A tyrosine set between two prolines marks a loop of the target, a DUF5655 domain-containing protein from a Bacillota bacterium. Around it, strands, loops and a helix present a mix of basic, polar and aromatic side chains to a 92-residue minibinder. The structures and binding effects described here were computed, and are plausible estimates rather than measurements.

Target sequence: MDWYFTGSEWALPLFEAARQAILEAAGPGGSMTVQKTQIAFRIGPPGGCRPLQFAFLWLPRDGRRLPRAEGRPQRYLALTFGLGRREENPRIAAASEPYPGRFTHHMPLGAPSDLDETVRSWLREAAVFAVEKQRRRK

Starting binder: DEEILELAREAYARLSPEERARLYREFDREFDDEVLDSIRRYARRRGLDYPDTLARVGLYFIFIFLGDDAVDTDDVEDILEYLYDNGVIRLN

Here is the predicted structure of the unmutated complex.
Amino acid sequence: MDWYFTGSEWALPLFEAARQAILEAAGPGGSMTVQKTQIAFRIGPPGGCRPLQFAFLWLPRDGRRLPRAEGRPQRYLALTFGLGRREENPRIAAASEPYPGRFTHHMPLGAPSDLDETVRSWLREAAVFAVEKQRRRK
Amino acid sequence: DEEILELAREAYARLSPEERARLYREFDREFDDEVLDSIRRYARRRGLDYPDTLARVGLYFIFIFLGDDAVDTDDVEDILEYLYDNGVIRLN
């Protein structure tokens, strides 16, 4: 892993667990790109359209952090994903609707075991939503 | 949502020209290149001033995304269209 985790090597095992879960949900040809503020994950080849991003990992730094909540780990890797519905699970630290019908969810990952079936199911749903969102684009 | 749209509109309206220019420079420095490219392309397509558009969009992101750029690059285009349709980023 490159520069993104410099100074935060504690997060590397967590990132690897998250990467594996996210790429599994993306299916064959899924990929990731390291950006300045986050790591973006895409569905496999778009078939001539556009890349279909559906999940993101980011470190809380430079003022960006999840809301404080009881039980939130002191150190965490944030997972972000979009659904066509608002998920109310207490593991979701924050959610918003940046435009009608699209709900962005943020949750902390404190340990590799947090990548459980609940989270994996959300990632699969997010991948499906990205495809459906693409088809319904105005 | 509509409450956030109004907050962004009001926040932008209260800024002086100098404050708006400062926001543009800060967002242009801080946002991921992919996000900036999407905003730049959209502004060009709609005939909008890019610095003004970035400042307005960045204020919306502060209110909706916990103070940072859009998480999903594909969402940026959909967000831009939503903001355009609702008068947050509009020519004139």
């Amino acid at each position: 892993m490159d520069w993104y985790f410099t100074g935060s090597e504690w997060a590397l095992p967590l990132f690897e667990a998250a990467r594996q879960a996210i790429l599994e949900a993306a299916g064959p040809g899924g990929s990731m790109t390291v950006q300045k503020t986050q790591i973006a994950f895409r569905i496999g080849p778009p078939g001539g359209c556009r890349p279909l991003q559906f999940a993101f990992l980011w470190l809380p730094r430079d003022g960006r952090r999840l809301p404080r909540a009881e039980g939130r780990p002191q150190r965490y890797l944030a997972l972000t994903f979009g659904l066509g519905r608002r998920e109310e699970n207490p593991r979701i630290a924050a959610a918003s609707e940046p435009y009608p019908g699209r709900f962005t969810h943020h949750m902390p990952l404190g340990a590799p075991s947090d990548l459980d079936e609940t989270v994996r199911s959300w990632l699969r749903e997010a991948a499906v939503f990205a495809v459906e969102k693409q088809r319904r684009r105005k | 949502d509509e409450e956030i749209l109004e907050l962004a509109r009001e926040a932008y309206a209260r800024l002086s020209p100098e404050e708006r220019a400062r926001l543009y420079r800060e967002f242009d420095r801080e946002f991921d290149d992919e996000v900036l490219d999407s905003i730049r392309r959209y502004a060009r397509r709609r005939g909008l001033d890019y610095p003004d558009t970035l400042a307005r969009v960045g204020l919306y992101f502060i209110f909706i995304f916990l103070g940072d750029d859009a998480v999903d690059t594909d969402d940026v285009e959909d967000i831009l269209e939503y903001l355009y349709d609702n008068g947050v980023i509009r020519l004139n």

Initially, binder helices 4 and 5 met that loop at target Pro98, Tyr99 and Pro100. Binder Asp72 and Asp75 paired with target Arg102 and Lys133, while binder Asp32 lay against target Gln35, Lys36 and Thr37. Each variant was made from the baseline, the best design up to that point, and compared with it.

## Variant 1: E30L+L66G+D69H

Binder Glu30 only grazed target Lys36 and Thr37, as Asp69 did Thr37, and binder Leu66 brushed several target residues, including His106. Predicted binding was stronger, and the variant became the baseline. Leu30 remained peripheral, Gly66 and His69 made no lasting contact, and binder Asp74 lost its salt bridge to target Arg50. These contacts did not explain the gain.

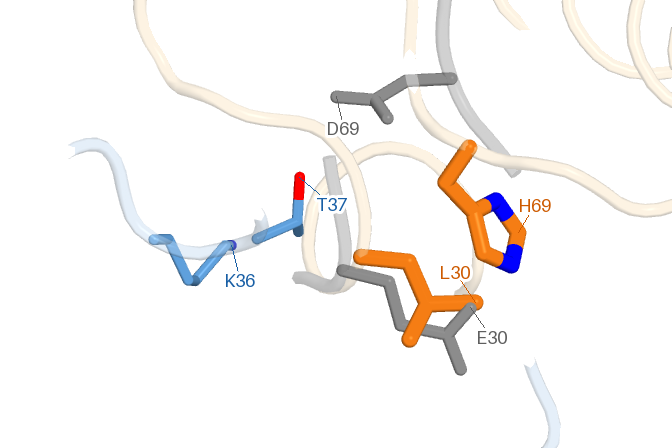
D69H and E30L near target Lys36 and Thr37, with old side chains gray, new ones orange and target residues blue. Dashes in these pictures mark polar contacts in a single prediction; the description keeps to bonds found in a majority of the models.

## Variant 2: D68F+A70G

In the loop after helix 4, binder Asp68 rested on target Arg64, and Ala70 lightly touched target Gln38 and Arg64. The pair gave a predicted gain and was carried forward. Phe68 settled on target Thr37, the Gly70 backbone hydrogen-bonded to target Gln38, and binder His69 now met target Thr37, Trp58 and Arg64. The loop apparently found a closer fit, though neither mutation was tested alone.

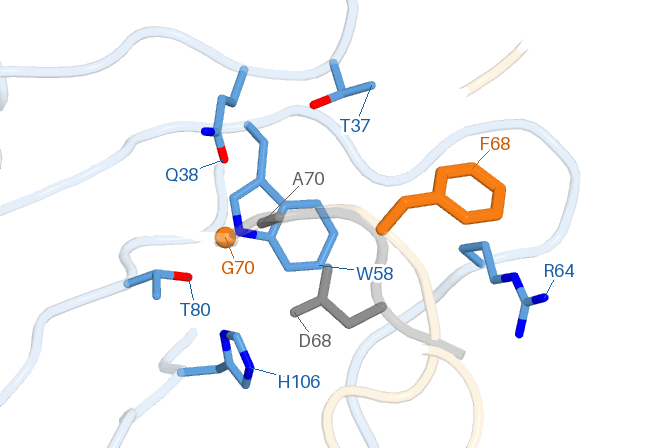
A70G and D68F with target Thr37, Gln38, Trp58 and Arg64.

## Variant 3: Y60M+D74A

Binder Tyr60 hydrogen-bonded to the backbone of target Pro98. Asp74, paired again with target Arg50, also hydrogen-bonded to target Gln53 and Arg137. The variant was predicted to bind far worse. Met60 had no stable partner, Ala74 made only faint contact, and binder Ile64 left target Ser96. Removing polar anchors from two helices probably loosened the interface.

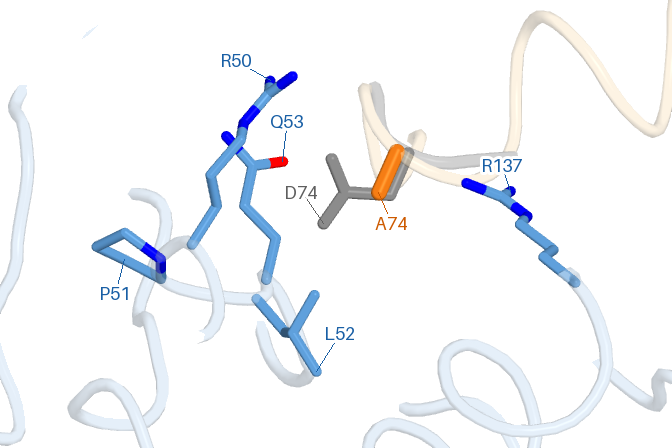
D74A beside target Arg50, Gln53 and Arg137.

## Variant 4: R29Y+D78L

Binder Arg29 held target Lys36 through its backbone, while Asp78 hydrogen-bonded to target Tyr99 and formed a salt bridge with target Arg137. The change was computed to be unfavorable. Tyr29 kept the backbone bond, but Leu78 merely lay against target Tyr99, Lys133 and Arg137. The missing carboxylate was the likelier cause, since leucine offers these polar groups neither charge nor a side-chain hydrogen bond.

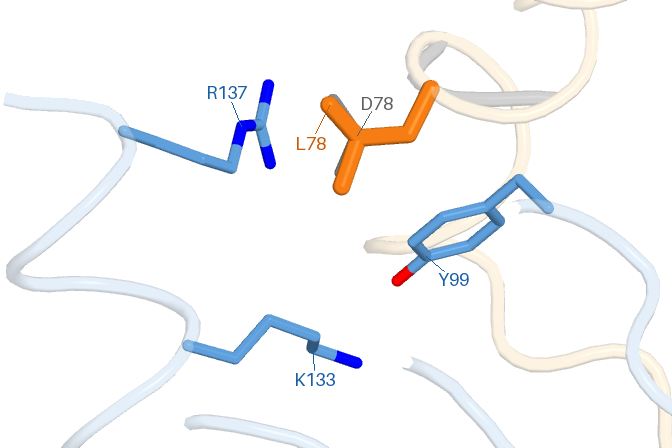
D78L with target Tyr99, Lys133 and Arg137.

## Variant 5: D72S+Y82L

Binder Asp72 sat on target Phe56 and bridged target Arg102 and Lys133, and Tyr82 covered target Pro98, Tyr99 and Pro100. A large predicted loss followed. Ser72 formed no salt bridges, and Leu82 reached only target Tyr99. Lost charge pairing and reduced packing may both have mattered, despite a new bridge from binder Asp78 to target Lys133.

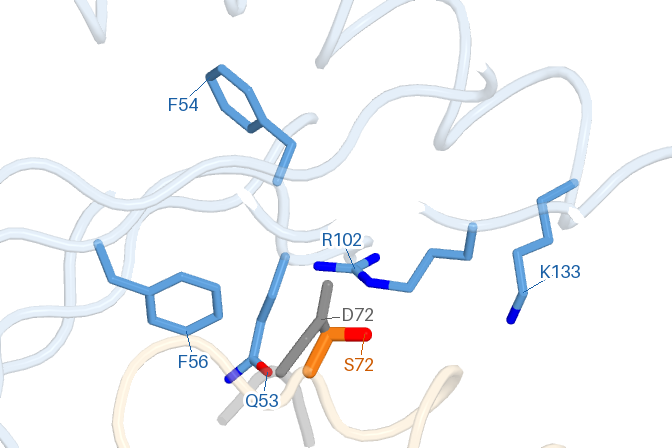
D72S near target Phe56, Arg102 and Lys133.

## Variant 6: D75Y+D78A

Both binder aspartates hydrogen-bonded to target Tyr99, with Asp75 also pairing with target Arg102 and Lys133, and Asp78 with target Arg137. Predicted binding was much weaker. Tyr75 found the backbone of target Ala130, and both new residues still touched target Tyr99, but their former polar bonds were gone. Packing seemed a poor substitute for charge in this basic patch.

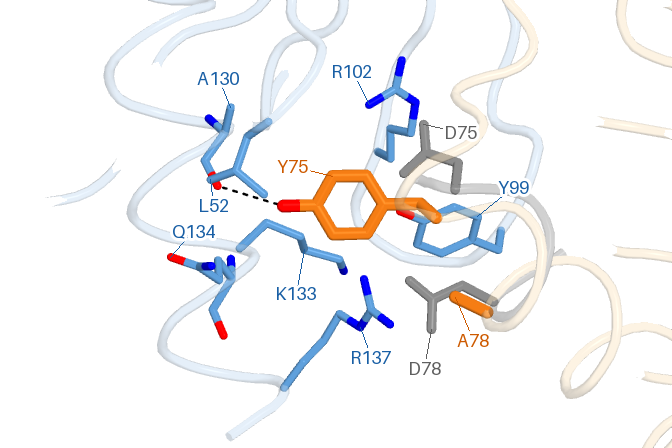
D75Y and D78A among target Tyr99, Arg102, Ala130, Lys133 and Arg137.

## Variant 7: E34L+Y82I

Binder Glu34 hydrogen-bonded to target Gln35 and paired with target Arg42, while Tyr82 spanned target Pro98 to Pro100. These mutations were expected to hurt considerably. Leu34 disengaged, Ile82 retained only target Tyr99, and binder Asp32 lost its hold on target Thr37. As with leucine, an aliphatic residue at 82 missed the prolines, suggesting that a broad ring suited them better.

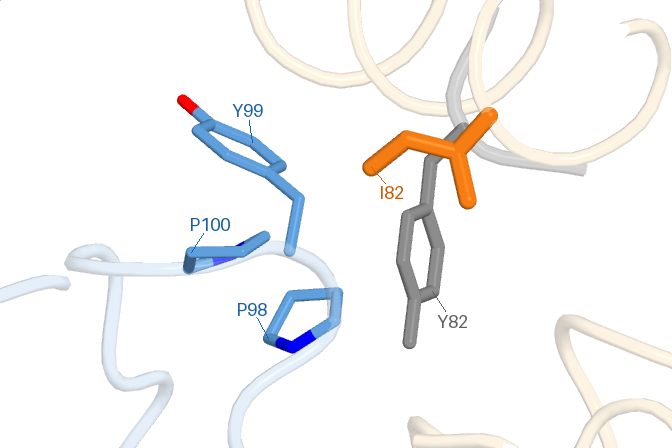
Y82I against target Pro98, Tyr99 and Pro100.

## Variant 8: T73H+D74Y

At the start of helix 5, binder Thr73 and Asp74 both hydrogen-bonded to target Gln53, and Asp74 also engaged target Arg50 and Arg137. The variant was predicted to bind worse. His73 made no persistent contact, and Tyr74 lay instead on target Lys133 and Gln134. The bulkier residues probably could not reproduce the short polar links.

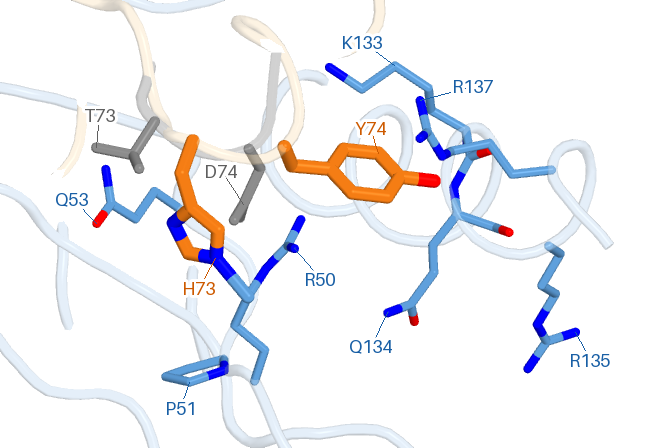
D74Y and T73H with target Arg50, Gln53, Lys133 and Gln134.

## Variant 9: L30I+Y60R+D75E

Binder Leu30 skimmed target Lys36 and Thr37, Tyr60 bonded to the target Pro98 backbone, and Asp75 engaged target Tyr99, Arg102 and Lys133. The combination was computed to be strongly unfavorable. Ile30 stayed marginal, and Arg60 and Glu75 kept the old partners, yet binder Phe65, Val71 and Asp72 lost contacts with target Thr104, Gln38 and Phe56, respectively. Longer side chains may have preserved their own bonds by displacing neighbors.

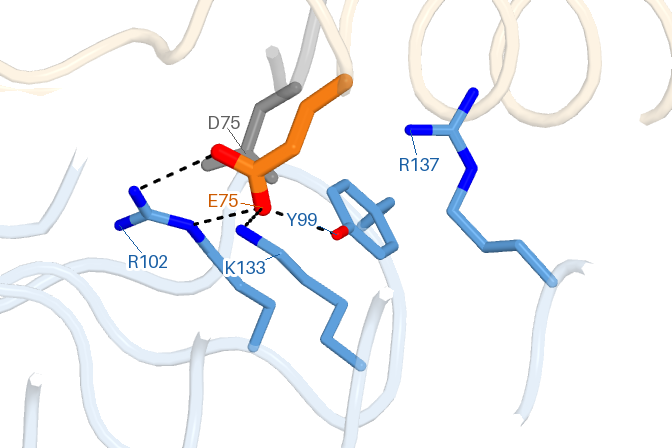
D75E with target Tyr99, Arg102, Lys133 and Arg137.

## Variant 10: R29K+D32I

The backbone of binder Arg29 bonded to target Lys36, and Asp32 hydrogen-bonded to target Lys36 and Thr37. Predicted binding was essentially unchanged, so the baseline stayed. Lys29 retained the backbone bond, and Ile32 nestled against target Gln35, Lys36 and Thr37. Here, packing may have made up for the lost hydrogen bonds.

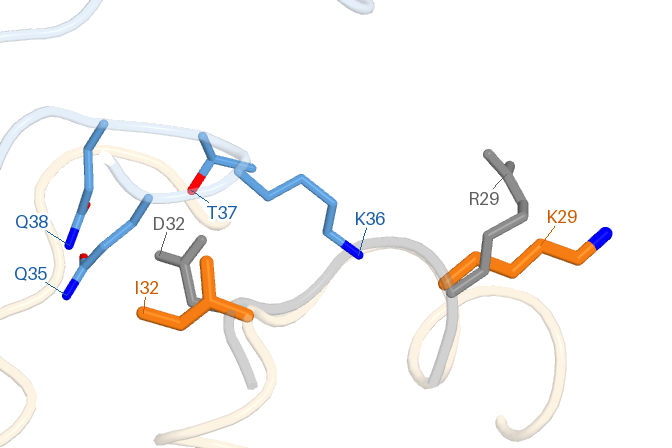
D32I and R29K along target Gln35 to Gln38.

## Variant 11: I64V+D72R

Binder Ile64 lay on target Ser96 and Pro98, and Asp72 paired with target Arg102 and Lys133. The predicted loss was large. Val64 kept its backbone bond to target Ser96 but packed only against Pro98. Arg72 bonded to the target Gln53 backbone while bringing positive charge close to both former salt-bridge partners. Repulsion was a likely cause, although the smaller Val64 may have contributed.

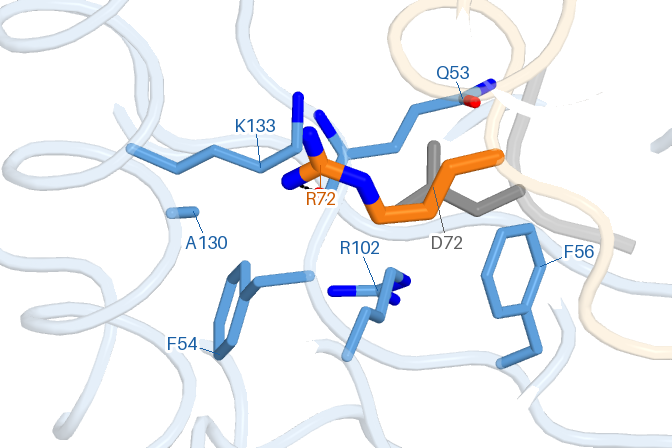
D72R near target Gln53, Phe56, Arg102 and Lys133.

## Variant 12: E26R+F31M

Binder Glu26 had no regular contact with the target, and Phe31 bonded to target Lys36 through its backbone. The variant was predicted to bind better and became the baseline. Arg26 remained off the interface and Met31 kept the same bond, so direct contacts offered no explanation.

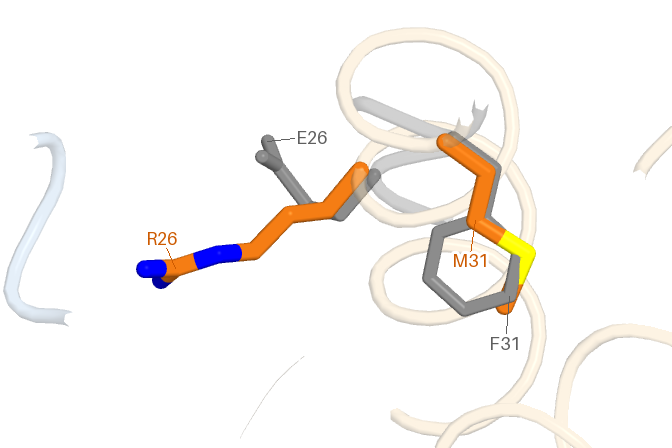
F31M and E26R, with no target residue close enough to be drawn.

## Variant 13: A21E+E34D

Binder Ala21 lay outside the interface, whereas Glu34 engaged target Gln35 and Arg42. The pair was computed to be about neutral and was not adopted. Glu21 found no partner, and the shorter Asp34 kept the hydrogen bond to target Gln35 but not the salt bridge. That bridge therefore appeared dispensable.

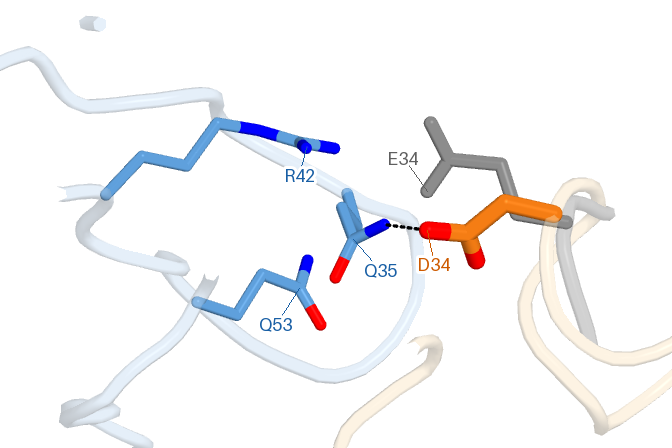
E34D with target Gln35, Arg42 and Gln53.

## Variant 14: E34D+I64A

Binder Glu34, the partner of target Gln35 and Arg42, was shortened along with Ile64, which covered target Ser96, Glu97 and Pro98. Predicted binding fell sharply. Asp34 held only target Gln35, and Ala64 packed only against target Pro98. Binder Phe65 and Gly66 lost backbone bonds to target Arg64, as Val71 did to target Gln38. Because E34D was tolerated in variant 13, lost bulk at 64 was the likelier cause.

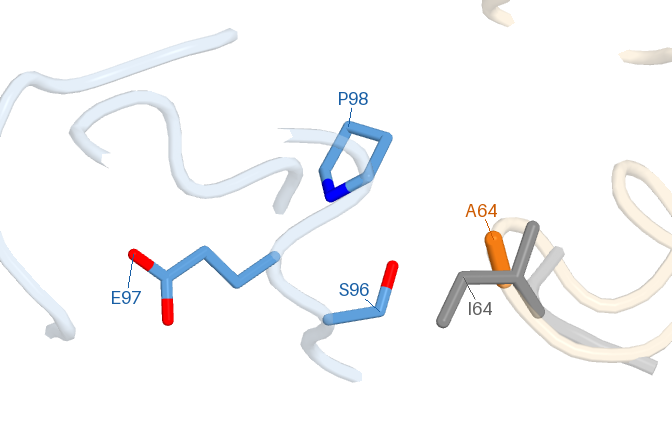
I64A over target Ser96, Glu97 and Pro98.

## Variant 15: D32P+F65G+V76M

Binder Asp32 bonded to target Lys36 and Thr37, Phe65 contacted target Arg64, Pro98 and Thr104, and Val76 had no consistent partner. Together, the mutations were expected to hurt greatly. Pro32 made only glancing contact, and neither Gly65 nor Met76 engaged the target. Proline cannot reproduce aspartate's hydrogen bonds, and glycine removed a ring while possibly destabilizing helix 4. Either could have contributed.

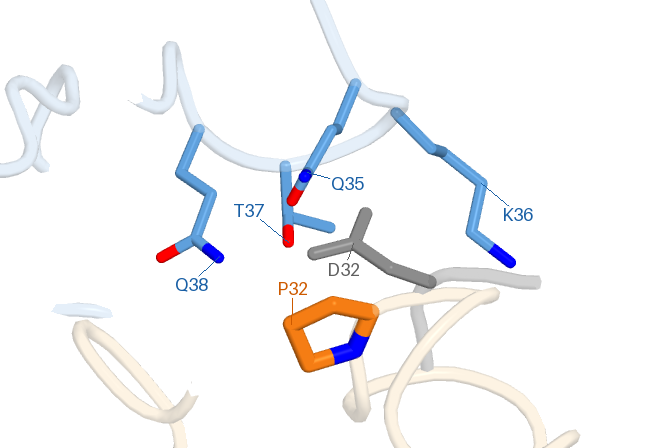
D32P beside target Gln35, Lys36, Thr37 and Gln38.

## Variant 16: D32P+I64A

Binder Asp32 lay along target Gln35 to Thr37, and Ile64 along target Ser96 to Pro98. The variant was predicted to bind much worse. Packing shrank to target Gln35 for Pro32 and to target Pro98 for Ala64, and binder Val71 again lost its bond to target Gln38. Both mutations had appeared in earlier large predicted losses, but never alone, so their shares remained uncertain.

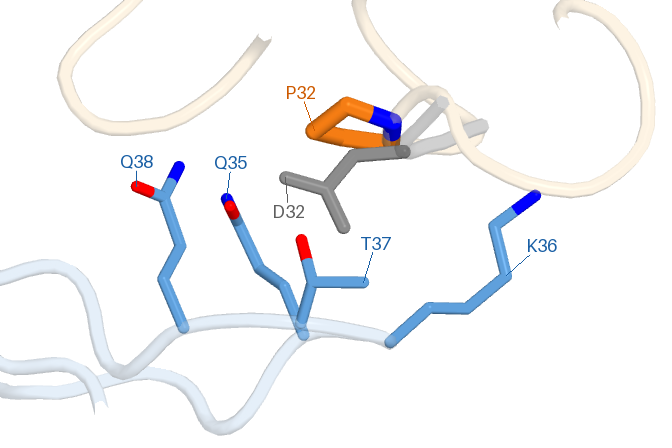
D32P with target Gln35 to Gln38.

## Variant 17: E34D+V71L

Binder Glu34 engaged target Gln35 and Arg42, and the Val71 backbone bonded to target Gln38. The result was a predicted loss. Asp34 again kept only target Gln35, while Leu71 gave up the backbone bond and just brushed target Gln53 and Phe56. Binder Asp74 also lost its bond to target Gln53. Given variant 13, leucine was the likelier cause, perhaps by shifting the loop.

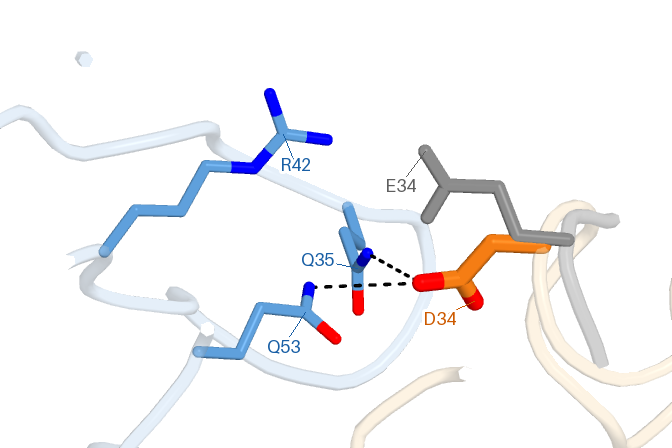
E34D near target Gln35, Arg42 and Gln53.

## The final design and the target's preferences

Variant 12 was the best overall. It carried E26R+E30L+F31M+L66G+D68F+D69H+A70G and was predicted to bind far better than the start, with a confidently modelled interface.

Final binder: DEEILELAREAYARLSPEERARLYRRFDRLMDDEVLDSIRRYARRRGLDYPDTLARVGLYFIFIFGGFHGVDTDDVEDILEYLYDNGVIRLN

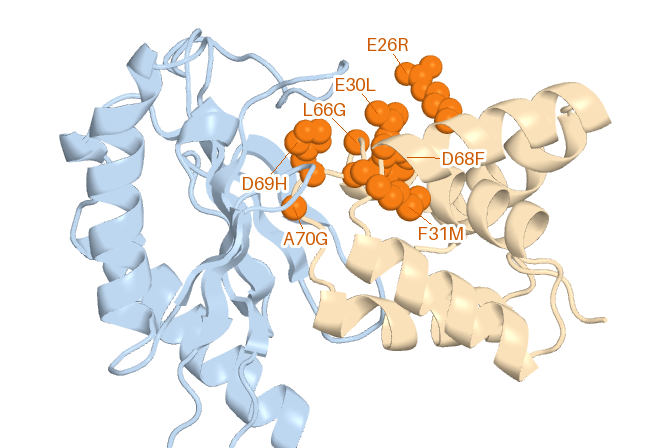
The final complex, with the target pale blue, the binder pale orange and side chains that differ from the start as orange spheres.

The predictions favored short acidic side chains facing the target's basic patch: binder Asp72 and Asp75 near target Arg102 and Lys133, Asp74 at target Arg50 and Gln53, and Asp78 at target Tyr99. They also favored bulky hydrophobic or aromatic cover for target Pro98 to Pro100, supplied by binder Ile64, Phe65 and Tyr82, with a hydrogen bond from Tyr60. In the binder loop, Phe68, His69, Gly70 and Val71 together suited the surface around target Thr37, Gln38 and Arg64. Binder positions 32 and 34 allowed some latitude, accepting isoleucine and aspartate, respectively.

The predictions disfavored variants that removed or reversed the central negative charges, shrank residue 64 or 65, replaced the ring at 60 or 82, enlarged 71 or put proline at 32. Since every variant combined mutations, these single-position preferences remained inferences. The predicted gains all came from changes at the margins and in the loops that left the acidic and hydrophobic anchors in place.